# Nanobody variants against a Bacteroidota acetyltransferase

Target acetyltransferase: MLKLDNLIVNLKTKGKRFKMSRIFLFGNCGYSIHKSARINLNNGHIAINRFITKKDPFIGNIEMYHNSEINVQNTFFIHSGCDVMVFNNAKLNLGSGYINRYSKIRCYSSITIGENVAISENFSIWDSDAHAILGKEHLSTQPIIIGNNVWIGTNVTILKGVTIGDGAIIAAGSVVTKNIPAHTLATGIPAKVIKENVEWK

Starting nanobody (numbered sequentially, not by an antibody scheme): EVQLVESGGGLVQPGGSLRLSCAASGYTFSIVVMGWYRQAPGKGREFVAAIDRVGITEYADSVKGRFTISRDNSKNTVYLQMNSLRAEDTAVYYCAALVADYDIDTYWGQGTQVTVSS

This is the structural model for those sequences.
């Protein structure tokens, strides 16, 4: 069920709505969007707390802080129970695909996710440690890039500074702390490449 | 399911006007946005105009100031008033409805031909 005040969200949230593109919040999705934040929709929609079942019991959330941005190239689905936070001056760039239930997005600077991604449940992505190691303060926040056609299994965590190449597969339960090359399968804590030249469908 | 029926197309001289209509039927309570796209021969389908449930409009740059989209009080019919028509406006015009309830879907009409020719 579409959220009752969804029209108000579209009216009050700054940003471009090319063509018929719209923001869709479902159910009792929480939201707190700063007046200076922007959601730009180029050729598709963003759906947040999207229901998988007719009476979905899970409650998602979106928070956008000062001068934060979400930029969506095509339609991107963020399913029920996901918690999306885009902090001051941060940019969350989304191509197309989905992030499944109960996932957490913590964007402190820059997270980019490409086209046709399939990201399973209980995913966690953090481009910052939120705190700093003394003498290494410049490393506490580093951009994350997830390429096109990436498949991420359930219970995966992606940490700051990681680039995941196009067509990569991240096995369920992995913690990704380093770059993953295109068309490879990675698994483990920390995730390591175990197979090359992979495809998925 | 939503069905869309366009009408009002035809042949018109440059500088002339036409008014297109699109009537929606079926499960119309979940229509969020209605609009118009057009497709010229050999080209892709391009956005023309859209209007939401409270009357907020969007236009392609190529038609701003010449075309006006409007909505019936019932919210089931939209109109496209096309003024100052040019040869490059020649296309099949398609009505579109963005529907959202449990999922997000776009429904299309069959199209109506607009030809601007001297």
């Amino acid at each position: 069920m579409l959220k009752l005040d969804n029209l108000i969200v579209n009216l009050k949230t700054k940003g471009k709505r090319f063509k018929m593109s719209r923001i869709f919040l479902f159910g009792n999705c929480g939201y707190s969007i700063h007046k200076s934040a922007r959601i730009n929709l180029n050729n598709g929609h963003i759906a947040i707390n999207r229901f998988i079942t007719k009476k979905d019991p899970f409650i998602g959330n979106i928070e956008m802080y000062h001068n934060s941005e979400i930029n969506v190239q095509n339609t991107f689905f963020i399913h029920s129970g996901c918690d999306v936070m885009v902090f001051n001056n941060a940019k969350l760039n989304l191509g197309s695909g989905y992030i499944n239930r109960y996932s957490k997005i913590r964007c402190y600077s820059s997270i980019t996710i490409g086209e046709n991604v399939a990201i399973s449940e209980n995913f966690s992505i953090w481009d910052s440690d939120a705190h700093a190691i003394l003498g290494k303060e410049h490393l506490s926040t580093q951009p994350i890039i997830i390429g096109n056609n990436v498949w991420i299994g359930t219970n995966v965590t992606i940490l700051k500074g990681v680039t995941i190449g196009d067509g990569a597969i991240i096995a369920a339960g992995s913690v990704v702390t380093k770059n993953i090359p295109a068309h490879t399968l990675a698994t483990g804590i920390p995730a390591k490449v175990i197979k090359e030249n992979v495809e998925w469908k | 399911e939503v069905q869309l029926v366009e009408s009002g197309g035809g042949l018109v001289q440059p500088g002339g006007s036409l008014r297109l209509s699109c009537a929606a039927s079926g499960y119309t309570f979940s229509i969020v946005v209605m609009g118009w796209y057009r497709q010229a021969p050999g080209k892709g389908r391009e956005f023309v105009a859209a209007i939401d449930r409270v009357g907020i409009t969007e236009y392609a740059d190529s038609v701003k100031g010449r075309f006006t989209i409007s909505r019936d009080n019932s919210k089931n019919t939209v109109y496209l008033q096309m003024n100052s028509l040019r040869a490059e406006d020649t296309a099949v015009y398609y009505c579109a409805a963005l529907v959202a309830d449990y999922d997000i879907d776009t429904y299309w009409g069959q199209g109506t031909q607009v030809t601007v020719s001297s």

All structures and binding outcomes here were predicted by computation, and none were measured.

## CDR2 and CDR1 against target L7, L11, M20 and R22

The starting nanobody served as the initial reference. The first change was V54R in CDR2, where valine rested against the target's helical residues L7 and L11. The variant scored below the reference and was dropped. Arginine still reached both leucines, but binder L98 lost target M20, while binder D101 gained a backbone hydrogen bond to target M1. A charged side chain was probably a poorer partner for this nonpolar patch.

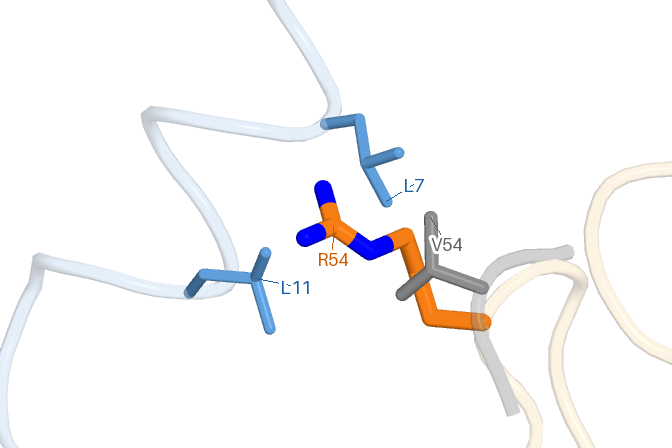
V54R beside target L7 and L11, with the old side chain gray, the new one orange and target residues blue. In every panel, a dashed line is a polar contact in that particular model; the text counts only contacts that most of the models share.

Next came V33P in CDR1, replacing a valine that lay against target M20 and R22. The modelled interface deteriorated sharply, and the nanobody could not be placed reliably. Proline restricts the backbone and lacks an amide hydrogen, so it may have distorted the end of CDR1.

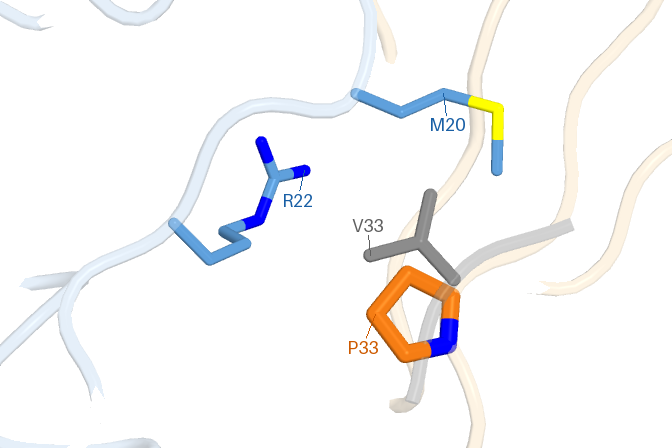
V33P overlaid on the reference pose, with target M20 and R22.

## CDR3 against target F24, F26 and K54

Y102F removed the hydroxyl from a tyrosine that contacted target M1 and K54. The variant scored about level with the reference and was not kept. Phenylalanine contacted target T53 and K54, and binder D101 lost its backbone hydrogen bond to target L2. The hydroxyl apparently contributed little.

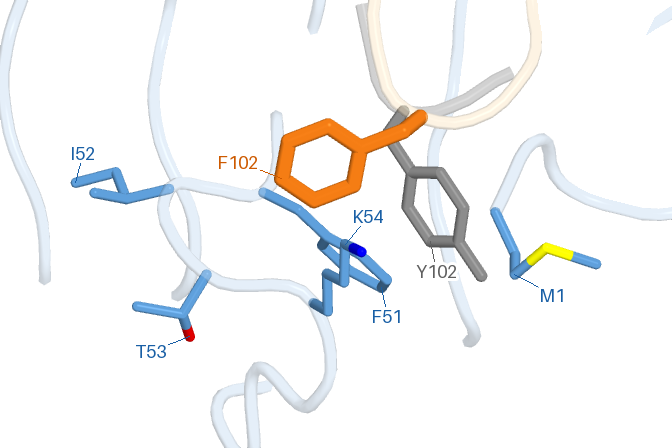
Y102F with target M1 and F51 through K54.

A100F enlarged an alanine that touched target L2 and F24. This was predicted to boost binding, and the variant became the reference. F100 lay against target N6, F24 and F26 and made a backbone hydrogen bond to target M1. Nearby, binder R53 gained target L2 and binder D103 gained target F26. Binder V32 lost target F24, binder V54 lost target L7, and the bond from binder D101 to target L2 disappeared. The ring likely outweighed those losses by covering an aromatic surface that alanine was too small to fill.

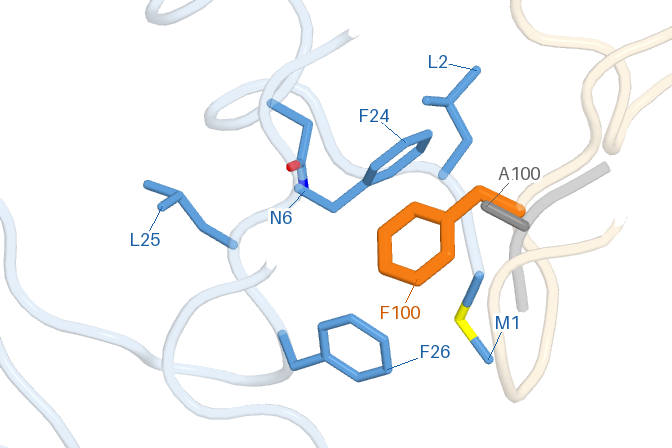
A100F with target M1, L2, N6 and F24 through F26.

## CDR1 and CDR3 around target M20, R22 and F24

V33S put a small polar residue in place of the valine against target M20 and R22. It scored far below the reference, with no dependable binding mode. Serine is easier on the backbone than proline, so the two results together suggested that valine's branched, nonpolar side chain mattered in itself.

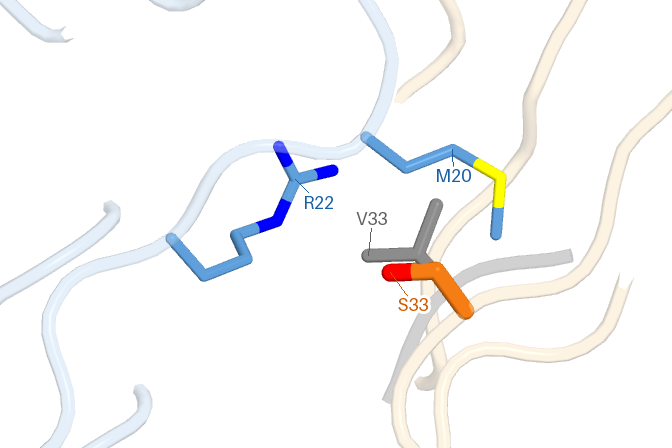
V33S overlaid on the reference pose, with target M20 and R22.

A96N/L98I/F100I/D103E altered much of CDR3. A96 had touched target M20, and L98 had contacted target M20, R22, F24 and H45. F100 covered target N6, F24 and F26, while D103 touched target F26 and formed a salt bridge with target R50. The combination was predicted to diminish binding greatly and left the pose uncertain. Losing the ring or putting a polar amide beside the methionine could have contributed, but neither was isolated.

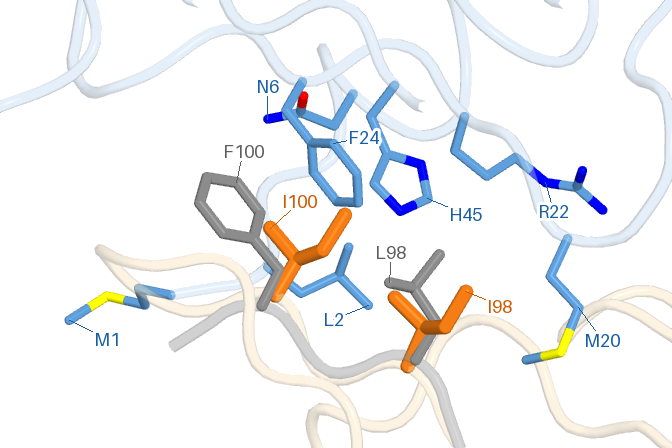
F100I and L98I overlaid on the reference pose, with target residues including M20, R22, F24 and H45.

V33M/R53F/F100W/I104K replaced the valine at target M20 and R22, the arginine at target L2, and the phenylalanine and isoleucine that shared target F24 and F26. The modelled interface deteriorated severely, and no trustworthy complex emerged. Crowding by larger side chains was one possible cause, and lysine's charge beside the target's rings was another.

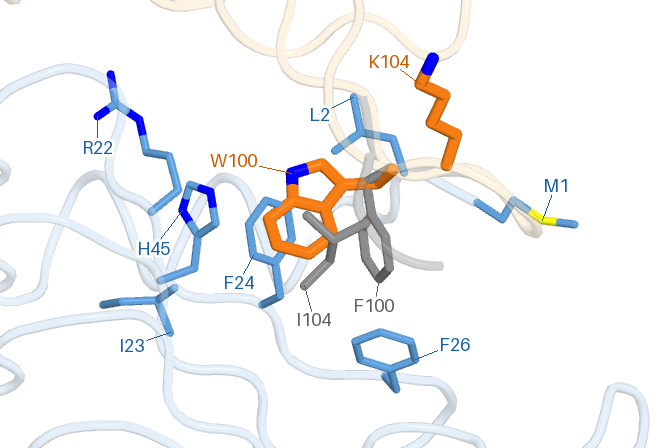
F100W and I104K overlaid on the reference pose, with target residues including F24, F26 and H45.

R53Y/F100L/D103L/I104P again changed the contact with target L2 and the pair on target F24 and F26, along with the aspartate paired with target R50. It scored far below the reference, without a reliable pose. It gave up both a ring and a salt bridge and introduced a proline into CDR3, so the cost could not be assigned to one change.

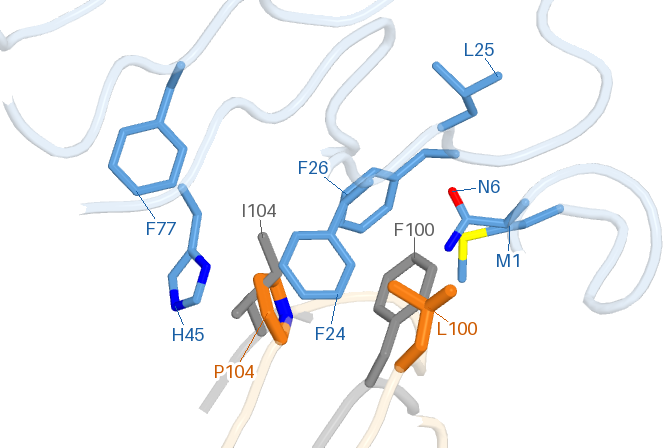
F100L and I104P with target residues including N6, F24, F26 and H45.

## The interface rim and the surroundings of target M20

In F29N/V33P/E58H/Y102I, F29 had only grazed target L2, and E58 had grazed target R17 and K19. V33 sat against target M20 and R22, and Y102 against target K54. A large drop in binding was predicted. P33 kept valine's partners, N29 still brushed target L2, and H58 hydrogen-bonded to the backbone of target R17. However, I102 made only slight contact with target F26, and binder L98 lost target M20. V33P had already scored poorly alone, making it a plausible contributor despite its retained contacts.

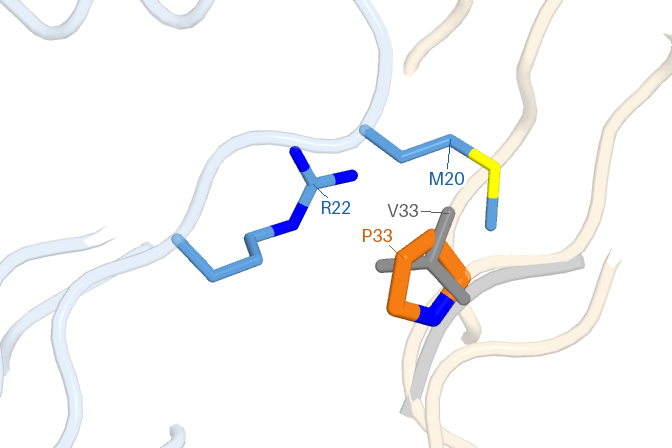
V33P with target M20 and R22.

G35L/D52E/I56V/Y102F changed residues lightly touching target M20 (G35) and L11 (I56), the aspartate salt-bridged to target R22, and the tyrosine at target K54. The modelled interface deteriorated greatly, and the placement became uncertain. Since Y102F had been neutral earlier, suspicion fell on the others, perhaps added bulk at 35 or a lengthened acid at 52.

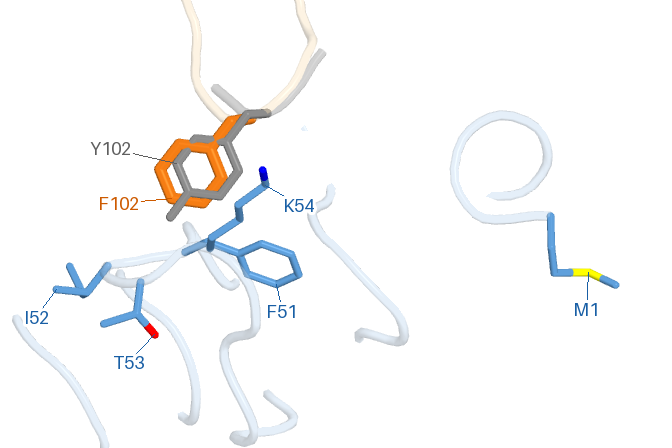
Y102F with target M1 and F51 through K54.

L98Y changed only the leucine nestled among target M20, R22, F24 and H45. It scored far below the reference and yielded no convincing pose. This enclosed site probably could not accommodate a long, rigid ring with a polar tip.

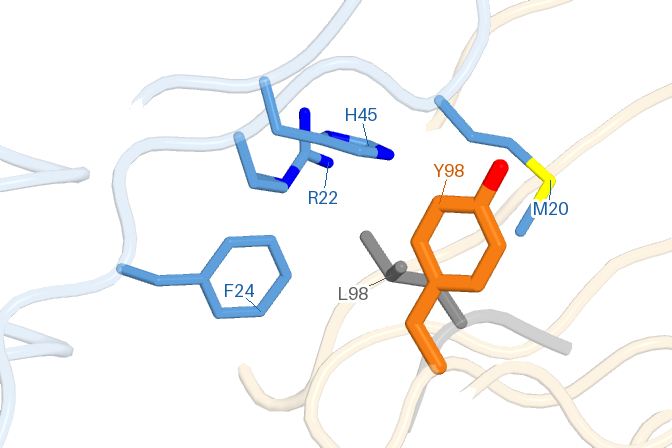
L98Y with target M20, R22, F24 and H45.

In G35F/A50V/I56L/D101S, the old residues had made faint contacts: G35 with target M20, A50 with target K19 and M20, and I56 with target L11. D101 had a backbone hydrogen bond to target M1. The changes were predicted to diminish binding sharply, with no reliable arrangement of the chains. Both variants that enlarged G35 fared badly, which hinted at limited room there, although neither tested it alone.

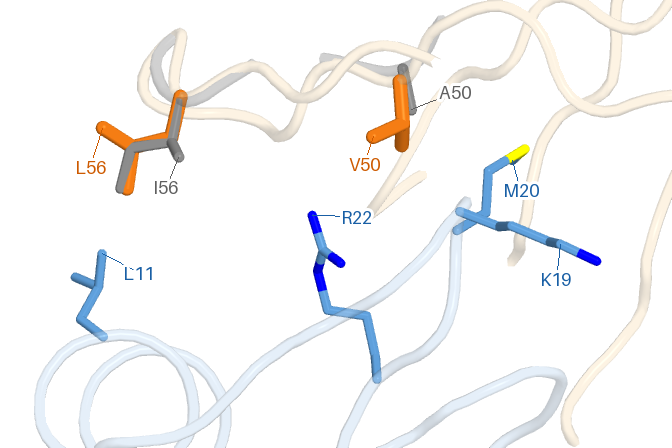
I56L and A50V overlaid on the reference pose, with target L11, K19, M20 and R22.

## The three CDRs along target M20 to F26

F29L/V33T/M34V/F100I replaced light contacts with target L2 (F29) and M20 (M34), the valine at target M20 and R22, and the ring on target N6, F24 and F26. The variant scored far below the reference, and its pose was unresolved. Threonine's polarity and the loss of the ring were both plausible causes.

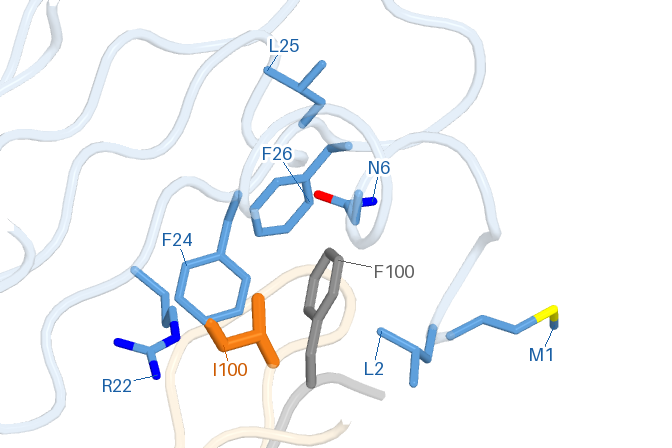
F100I overlaid on the reference pose, with target residues including N6, F24 and F26.

A50D/R53P/L98I/Y102F changed the alanine skimming target K19 and M20, the arginine at target L2, the leucine among target M20, R22, F24 and H45, and the tyrosine at target K54. The modelled interface improved, and this variant became the reference.

D50 lay against target M20, hydrogen-bonded to its backbone and formed a salt bridge with target R22. P53 had no consistent target contact. I98 kept all of leucine's partners except R22, and F102 contacted target F51, T53 and K54. Binder V32 regained target F24, framework Y37 hydrogen-bonded to the backbone of target K19, and framework F47 gained target M20. The new polar contacts of D50 offered an attractive explanation, but the gain belonged to the combination.

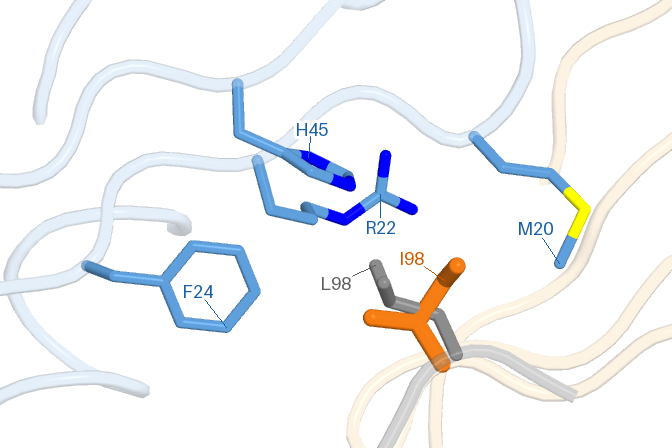
L98I with target M20, R22, F24 and H45.

I98S shortened the isoleucine lying against target M20, F24 and H45. It was predicted to diminish binding severely, and no pose could be trusted. Serine probably left a nonpolar cavity unfilled. Taken with the tyrosine result, this pointed to a site suited to a medium-sized aliphatic residue.

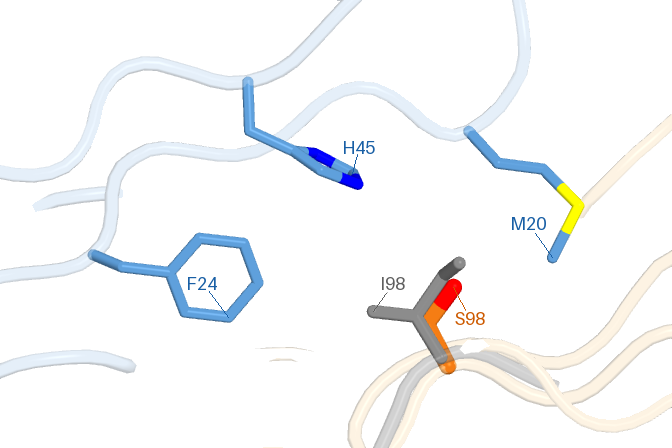
I98S overlaid on the reference pose, with target M20, F24 and H45.

## The whole interface

The best design carried A50D/R53P/L98I/A100F/Y102F. It scored far above the starting nanobody, and its interface was predicted with confidence.

Final nanobody: EVQLVESGGGLVQPGGSLRLSCAASGYTFSIVVMGWYRQAPGKGREFVADIDPVGITEYADSVKGRFTISRDNSKNTVYLQMNSLRAEDTAVYYCAAIVFDFDIDTYWGQGTQVTVSS

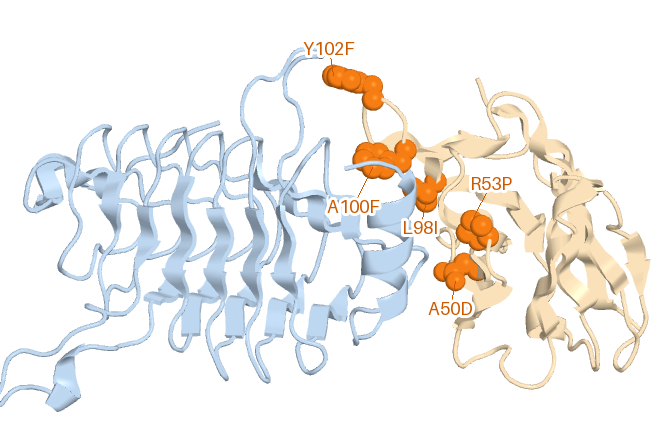
The final complex, with the target pale blue, the binder pale orange and side chains that differ from the start as orange spheres.

The predictions favored close-fitting, largely nonpolar cover for target M20, supplied by binder V33, Y37, F47, A96 and leucine or isoleucine at 98. Target F24 and F26 were well served by binder I104 and a phenylalanine at 100, the only change that helped on its own. Acidic binder residues complemented the target's arginines, with D50 at R22 and D103 at R50, though neither was tested singly. Either tyrosine or phenylalanine suited binder position 102, beside target K54.

The predictions disfavored proline or serine at binder position 33, tyrosine or serine at 98, and arginine at 54. Enlarging G35 or replacing F100 also looked risky, but that evidence came only from combined changes.